Redesigning a nanobody against a bacterial L,D-TPase domain

The target, a bacterial L,D-TPase catalytic domain-containing protein: MRFLILLLVSGWALAAQASPNGSLEAVMERLDEDAGERIAARFEQAGVDYPPQRVQLIALKESRRLELWAYSRQRWWFIHDYAIFAASGEAGPKLREGDKQVPEGFYRIVGLNPNSHFHLSMRLNYPNAFDWVQAGREDRHSPGSNIYIHGSAWSAGCLAIGNHYIEELFYLVARLGVEKAAVLIVPYDFRSRAVTTAEEPVWLDELYRYLKLRLAKFPLSEKRLGCGLGCARVGYGAQLAPN

The starting nanobody, numbered sequentially along the chain: QVQLQESGGGLVQAGGSLRLSCAASGNIFELEVMGWYRQAPGKERELVASIIWSIFRDYADSVKGRFTISRDNAKNTVYLQMNSLKPEDTAVYYCAAAQNDGPPSLGRRESAYNYWGQGTQVTVSS

Here is the predicted structure of the unmutated complex.
Amino acid sequence: MRFLILLLVSGWALAAQASPNGSLEAVMERLDEDAGERIAARFEQAGVDYPPQRVQLIALKESRRLELWAYSRQRWWFIHDYAIFAASGEAGPKLREGDKQVPEGFYRIVGLNPNSHFHLSMRLNYPNAFDWVQAGREDRHSPGSNIYIHGSAWSAGCLAIGNHYIEELFYLVARLGVEKAAVLIVPYDFRSRAVTTAEEPVWLDELYRYLKLRLAKFPLSEKRLGCGLGCARVGYGAQLAPN
Amino acid sequence: QVQLQESGGGLVQAGGSLRLSCAASGNIFELEVMGWYRQAPGKERELVASIIWSIFRDYADSVKGRFTISRDNAKNTVYLQMNSLKPEDTAVYYCAAAQNDGPPSLGRRESAYNYWGQGTQVTVSS
């Protein structure tokens, strides 16, 4: 009985050492032996060279999925599909600061925070140039800011993917460099459903047609599932919410 | 490093047409904003046209209806089709591109553009 208690105390000490505090370099060193191995294994499972030349993340707001695609050997390959634990708001773009909407569009990762209150976070360039132009044409001066992909399970306009999943993606993006990662955010999967837009804002149909064209570069037929059939569907072996 | 290379400039008579091309190269995913500026002798450099991705286009008033900007994302190339050319269009034409990394790049502010070509001369004779 006394030795079992001592083993539990030892397990606690190891868990406490997993905190991702410190410089980017220090956090990457801590992530290397776990998250680094996990992301490399996902590339191995997909049969894709690691590290890739570039990556595309695809957030599907309705289904709460975040797809990872990698560019290698002159084409895009599906790597893995992650659950989104929280994404506040509804279908539709982000228009205003404080509206708690997750934006829709084509974005880039422009910052990495190894010391986030949400474990780790990756900042998007919302508002992008398209968002700013539409805000200006509509006399909107505060389209919002501070949109992240981050850990934990809470969000007010961001994409929360849990600590386990953010560790993998943060490690991958930090290793590649942020300039080699892009993020496509859509209300639902335009590869399987027709675009349907509200009458307002009047530019929404144009945006969604553009996002559909971008999404077509990542066809469902390439989303091979662990079902062994070369499936174009996602959801098999779905990742559990880490933490 | 992003590098921009213009082509298609030259001498043309008034009323004629030219097509400028600008190819972007380097380790870049996709430039968010691309555009054309021009500078006539003794004048300030001015926006001619800009494009966000391949869908939002903006033009200087002096070229609306005569010039068309377009973009081929597969070739990472932007084009300026210039029709009904006037002697006043004579200038060095510069290709420019931006990634939006901070305060808004509206496609109209010269300081928002991170990358510039060397320029190509367009001369319109009367």
């Amino acid at each position: 009985m006394r030795f079992l208690i001592l083993l539990l105390v030892s397990g606690w000490a190891l868990a406490a050492q997993a905190s991702p505090n410190g410089s980017l370099e220090a956090v990457m060193e801590r992530l290397d032996e776990d998250a680094g191995e996990r992301i490399a294994a996902r590339f191995e499972q997909a049969g894709v060279d690691y590290p890739p030349q570039r990556v595309q993340l695809i957030a599907l707001k309705e289904s709460r999925r975040l797809e990872l695609w990698a560019y290698s050997r002159q084409r895009w390959w599906f790597i893995h599909d992650y659950a989104i634990f929280a994404a506040s708001g509804e279908a539709g773009p982000k228009l205003r600061e404080g509206d708690k909407q997750v934006p829709e569009g084509f974005y880039r990762i422009v910052g990495l925070n190894p010391n986030s209150h949400f474990h780790l976070s990756m900042r998007l360039n919302y508002p992008n140039a398209f968002d700013w132009v539409q805000a200006g044409r509509e006399d909107r001066h505060s389209p919002g800011s501070n949109i992240y992909i981050h850990g934990s399970a809470w969000s007010a306009g961001c994409l929360a993917i849990g600590n386990h999943y953010i560790e993998e993606l943060f490690y991958l993006v930090a290793r590649l460099g942020v300039e080699k990662a892009a993020v496509l955010i859509v209300p639902y999967d335009f590869r399987s459903r027709a675009v349907t837009t509200a009458e307002e804002p009047v530019w929404l149909d144009e945006l969604y047609r553009y996002l559909k064209l971008r999404l077509a570069k990542f066809p469902l037929s390439e989303k091979r599932l662990g079902c062994g059939l070369g499936c174009a569907r996602v959801g098999y072996g779905a990742q559990l919410a880490p933490n | 490093q992003v590098q921009l290379q213009e082509s298609g400039g030259g001498l043309v008579q008034a009323g004629g047409s030219l097509r400028l091309s600008c190819a972007a190269s380097g380790n870049i995913f996709e430039l968010e904003v691309m555009g054309w500026y021009r500078q006539a002798p003794g004048k300030e450099r001015e926006l001619v046209a800009s494009i966000i991705w391949s869908i939002f286009r903006d033009y200087a008033d002096s070229v609306k209806g005569r010039f068309t900007i377009s973009r081929d994302n597969a070739k990472n190339t932007v084009y300026l089709q210039m029709n009904s050319l006037k002697p006043e269009d004579t200038a060095v034409y510069y290709c420019a591109a931006a990634q939006n990394d901070g305060p808004p790049s509206l496609g109209r502010r010269e300081s928002a553009y991170n990358y510039w070509g060397q320029g190509t001369q367009v001369t319109v004779s009367s």

All structures and binding outcomes here are computed, and none has been checked by experiment.

Problem: What does Phe56Tyr + Gln99Tyr + Gly102Leu + Leu106Lys, in CDR2 and CDR3, do to the starting nanobody?

Solution: It is predicted to improve binding, and the variant becomes the parent. Tyr56 keeps the old contacts with target Val133 and Arg137. Tyr99, like the glutamine, lies against target Arg108, whose flat cationic group may suit an aromatic ring. Leu102 and Lys106 make no lasting contact, so the gain has no clear source.

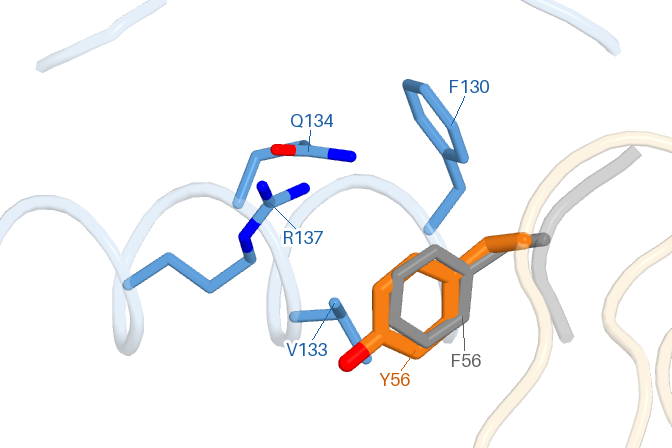
Phe56Tyr beside target Val133 and Arg137, with the old side chain gray, the new one orange and target residues blue. Only one of the repeated predictions is pictured each time, with dashes for its possible hydrogen bonds; the text goes by what most predictions agree on, which may be fewer bonds.

Problem: How does Glu30Leu + Trp53Tyr, in CDR1 and CDR2, compare with this parent?

Solution: Predicted affinity is higher, and both replacements stay. Position 30 trades a salt bridge to target Arg214 for packing against Phe106, Arg108, Glu179 and Ala182, while binder Glu32 takes over the bridge. Tyr53 keeps tryptophan's packing on target Phe106, Phe130, Leu207 and Tyr210, and hydrogen-bonds to Asn128 and the Phe106 backbone. A hydroxyl-tipped ring seems to suit this greasy site with polar edges.

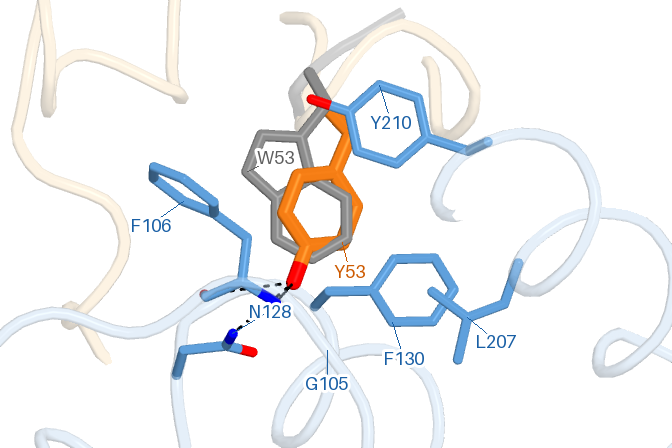
Trp53Tyr among target Phe106, Asn128, Phe130, Leu207 and Tyr210.

Problem: What follows from Asn100Gly + Pro104Ala + Gly107Tyr, all in CDR3?

Solution: The variant is more likely to bind, by the model, and becomes the parent. Asn100 touched target Asn125, Asn128 and Ala129; Gly100 instead bonds backbone to backbone with Ala129, perhaps because glycine allows a close approach. Position 104 moves from target Trp132 to Val133, and Tyr107 adds packing on Ala129. The three share the credit.

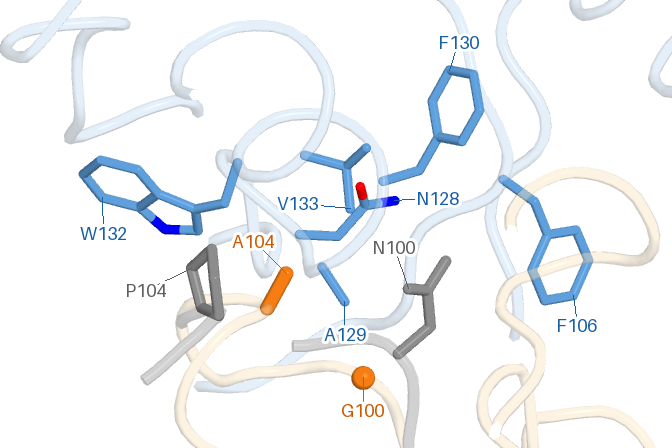
Asn100Gly and Pro104Ala near target Asn128, Ala129, Trp132 and Val133.

Problem: What happens with Leu30Val + Pro103Val, in CDR1 and CDR3?

Solution: The pair is predicted to be very damaging, so the parent stands. No reliable binding mode emerges. Valine may fit poorly where Leu30 met target Phe106 and Arg108, or the loop may need rigid Pro103, which rested on target Trp132.

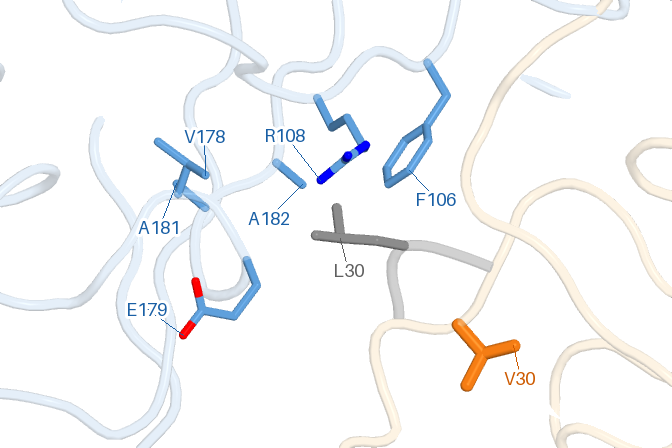
Leu30Val laid onto the parent's pose, near target Phe106, Arg108, Glu179 and Ala182.

Problem: How does Gly26Tyr + Phe29Ser + Ile55Asp, in CDR1 and CDR2, fare?

Solution: Predicted affinity is far lower, and the variant is dropped. The nanobody shifts, with Tyr26 grazing target Tyr210. Phe29 had covered target Arg54, Trp76 and Lys180 through Ala182, whereas Ser29 ends up by Ala129 and Phe130. Asp55 loses isoleucine's packing on target Phe130, Glu206 and Tyr210, a largely nonpolar, partly acidic patch that probably disfavors a carboxylate.

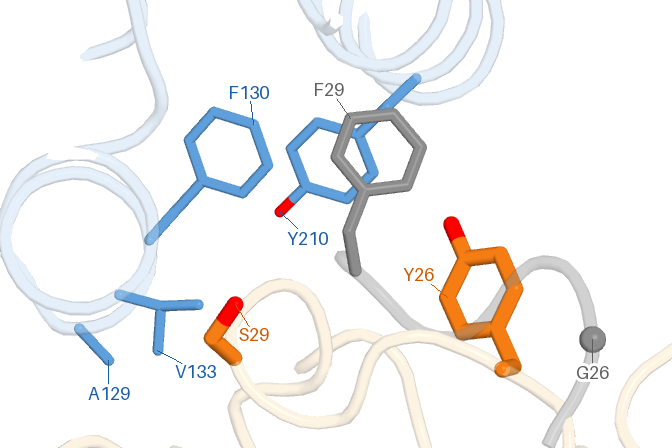
Phe29Ser and Gly26Tyr near target Ala129, Phe130 and Tyr210, with the parent laid onto the new pose.

Problem: What is the effect of Leu30Ile + Ile55Leu + Tyr99Gln, one in each CDR?

Solution: It is predicted to impair binding severely, and is set aside. Ile30 keeps target Phe106 but leaves Arg108, Glu179 and Ala182 for Tyr210 and Arg214. Leu55 loses target Tyr210 and gains a backbone bond to Arg137, while Gln99 still touches Arg108. The isomer swaps suggest that shape matters as well as hydrophobicity.

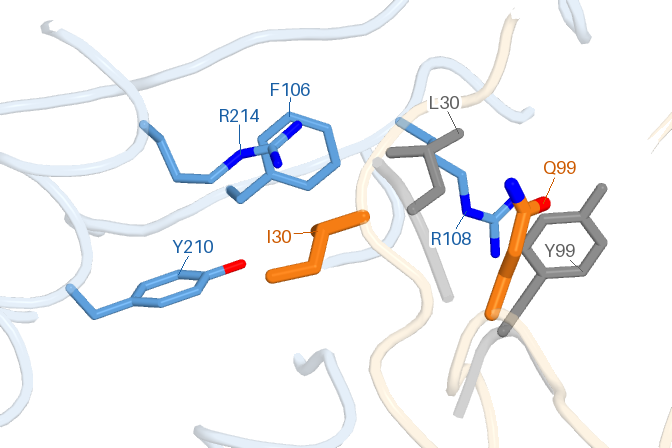
Leu30Ile and Tyr99Gln near target Phe106, Arg108, Tyr210 and Arg214, with the parent laid onto the new pose.

Problem: What about Gly26Ser + Tyr56Trp + Asp101Gln + Ala104His, across all three loops?

Solution: This variant is much less likely to bind, by the model, so the parent remains. Asp101 had a salt bridge to target Arg108 and a hydrogen bond to Asn125; neutral Gln101 still bonds to Arg108 but loses the charge pairing and Asn125. Ser26 has no stable partner. Trp56 and His104 add target Arg137 and Trp132 respectively, but binder Phe29 loses Lys180 and Ala181, so added bulk apparently does not compensate.

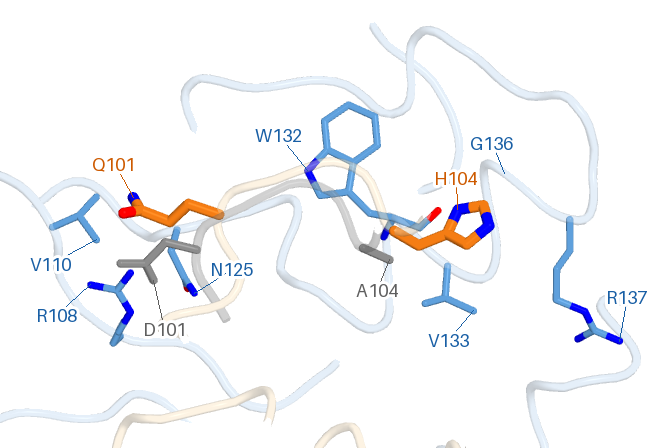
Asp101Gln and Ala104His near target Arg108, Asn125, Trp132 and Val133.

Problem: How does the nanobody respond to Asn27Thr + Ile55Gln + Tyr56Phe, in CDR1 and CDR2?

Solution: The set is predicted to be very harmful and is discarded. The model finds no convincing placement. In the parent, Asn27 bonds to the target's Glu179 backbone and Tyr56 touches Val133. Phenylalanine already served at 56 in the starting design, so polar Gln55 against target Phe130 and Tyr210 is a likelier suspect.

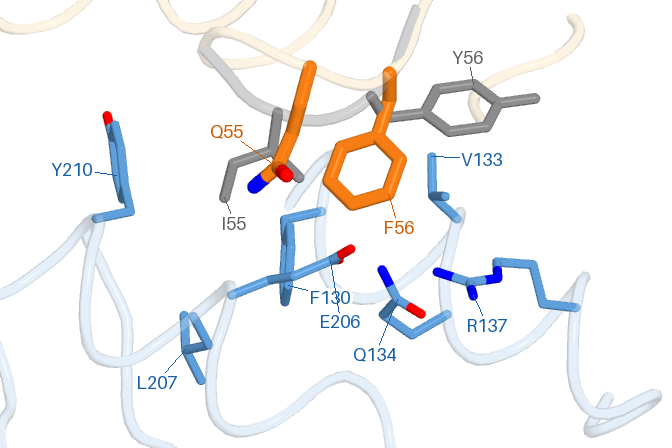
Ile55Gln and Tyr56Phe near target Phe130, Val133, Glu206 and Tyr210.

Problem: What comes of Ile28Thr + Leu31Ile, both in CDR1?

Solution: They are predicted to be harmless but no advance, and the parent is kept. Neither position holds a steady contact before or after, which probably explains the indifference. Binder Ser54 slips off target Tyr210 without evident cost.

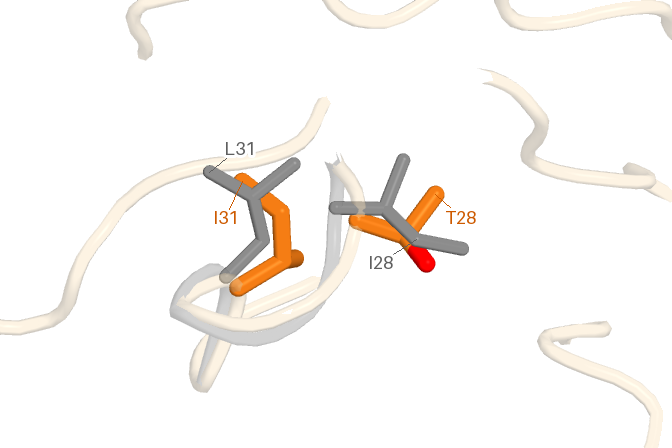
Ile28Thr and Leu31Ile, with no target residue near enough to draw.

Problem: Where does Leu30Gly + Glu32Ser + Ser54Asp + Arg109Tyr, across all three loops, lead?

Solution: Predicted affinity is about unchanged, so the parent stays. Gly30 and Ser32 only brush the target, giving up leucine's packing and glutamate's bonds to target Tyr210 and Arg214. Asp54 still meets Tyr210, and position 109 remains out of contact. The contacts do not explain why such losses cost so little.

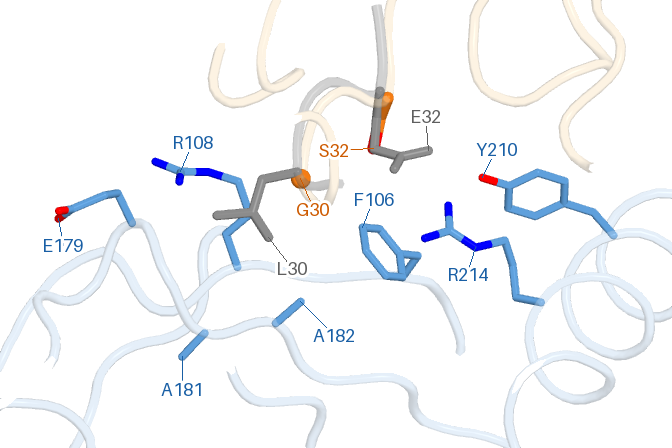
Leu30Gly and Glu32Ser near target Phe106, Arg108, Tyr210 and Arg214.

Problem: What does Tyr53Val + Tyr99Ser, in CDR2 and CDR3, do?

Solution: Binding is predicted to be greatly impaired, and neither replacement is kept. No dependable complex is modelled. Valine lacks the reach and hydroxyl that Tyr53 brought to target Phe106, Asn128, Phe130, Leu207 and Tyr210, and serine offers Arg108 little surface. Either loss could be responsible.

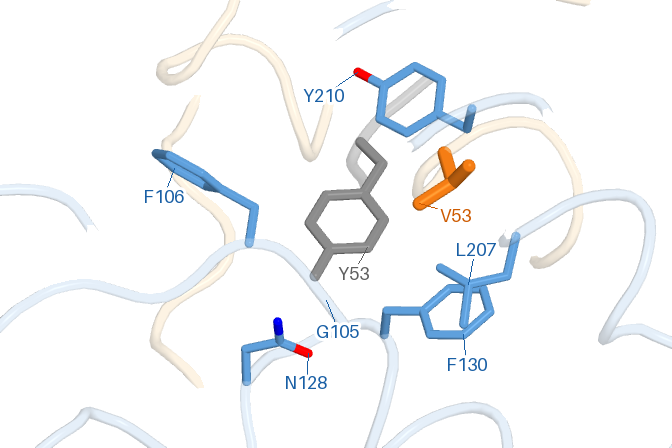
Tyr53Val among target Phe106, Asn128, Phe130, Leu207 and Tyr210.

Problem: How does Asn27Ser + Glu32Ser, within CDR1, compare?

Solution: The pair is predicted to be tolerated, with no gain, leaving the parent in place. Ser27 gives up the bond to the target's Glu179 backbone, and Ser32 again forgoes Tyr210 and Arg214. These polar links seem dispensable, perhaps because water can satisfy the same groups.

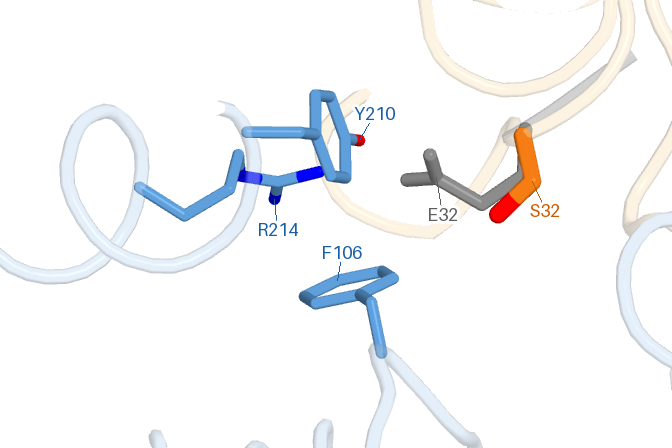
Glu32Ser beside target Phe106, Tyr210 and Arg214.

Problem: What results from Gly26Ala + Phe29Leu + Tyr56Phe + Tyr99Leu, spanning the three CDRs?

Solution: By the model, the variant is far less likely to bind, and it is dropped. Its placement is too uncertain to give contacts. Leucines may poorly replace the flat rings that faced target Arg54 and Trp76 (Phe29) and Arg108 (Tyr99), though the other two replacements could contribute.

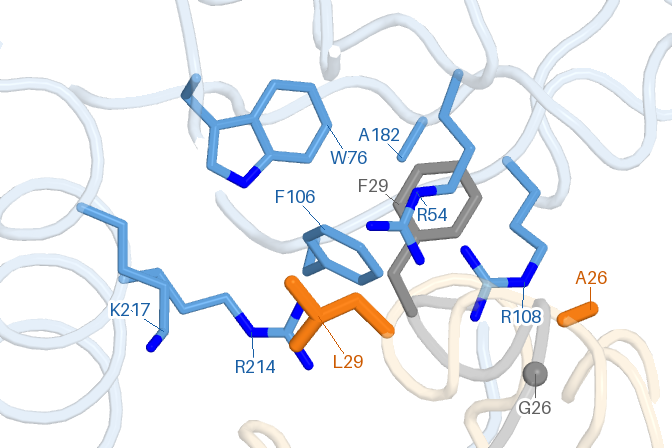
Phe29Leu and Gly26Ala near target Arg54, Trp76 and Ala182.

Problem: How does Ile52Val + Ser54Ala, within CDR2, turn out?

Solution: Predicted affinity falls sharply, so the parent is retained. The shorter Val52 keeps target Ala129 but loses Phe130, and Ala54 leaves Tyr210. Binder Tyr53 and Ile55 also lose target Leu207 and Tyr210 respectively, suggesting that small trims loosen the whole loop.

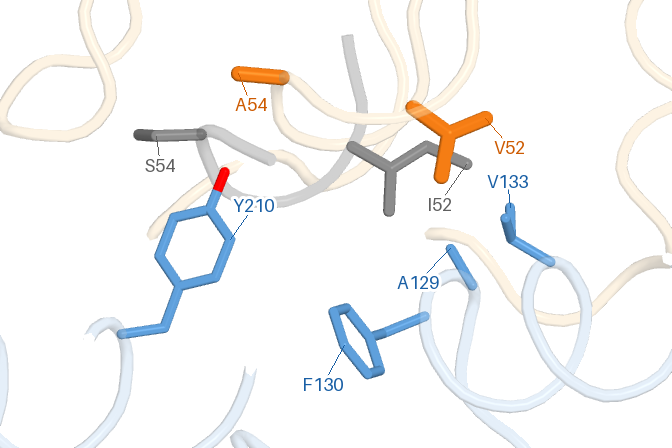
Ile52Val and Ser54Ala near target Ala129, Phe130 and Tyr210.

Problem: What is expected of Phe29Ala + Leu30Ile + Tyr56Ser + Tyr99Arg, across all three loops?

Solution: It is predicted to be harmful, and is not adopted. Ala29 gains a backbone bond to target Glu179 but loses Arg54 and Trp76. Ile30 keeps target Phe106 and Arg108 without Glu179 or Ala182, and Ser56 only skims Val133. Arg99 puts a positive charge beside target Arg108, probably causing repulsion.

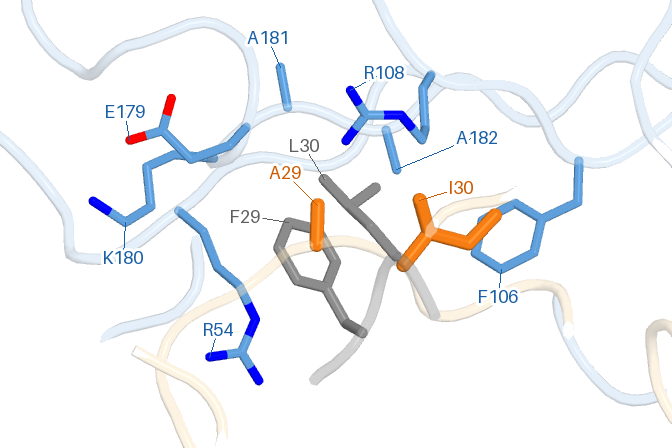
Phe29Ala and Leu30Ile near target Arg54, Phe106, Arg108 and Glu179.

The best design is the third variant, which carries all replacements from the first three and has a confidently modelled interface and far higher predicted affinity than the start: QVQLQESGGGLVQAGGSLRLSCAASGNIFLLEVMGWYRQAPGKERELVASIIYSIYRDYADSVKGRFTISRDNAKNTVYLQMNSLKPEDTAVYYCAAAYGDLPASKYRRESAYNYWGQGTQVTVSS

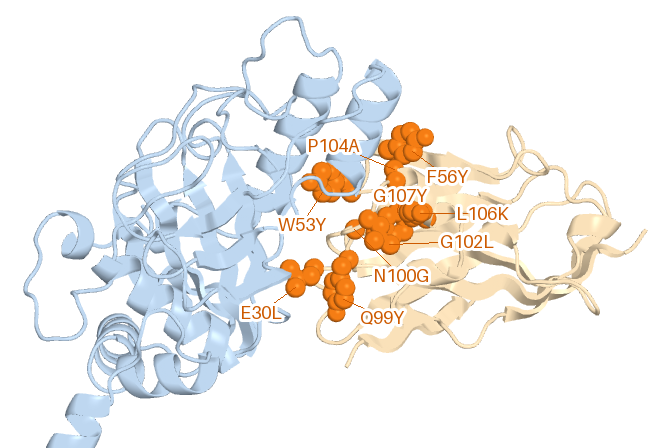
The final complex, with the target pale blue, the binder pale orange and changed side chains as orange spheres.

The predictions favor a closely fitted, largely hydrophobic CDR2: Ile52, Tyr53 and Ile55 around target Phe130, with Tyr53 also hydrogen-bonding to Phe106 and Asn128. In CDR1 they favor aromatic Phe29 against target Arg54 and Trp76, and Leu30 against Phe106, although one variant tolerates glycine there. In CDR3 they favor Tyr99 and acidic Asp101 at target Arg108, Gly100 at Ala129, and Pro103 and small Ala104 along Trp132 and Val133.

Binder positions 27, 28, 31 and 32 appear more forgiving. The predictions discourage shrinking residues 29, 52 or 53, valine or isoleucine at 30, polar groups at 55, and positive charge near target Arg108. Because every variant combines replacements, each of these preferences is an inference.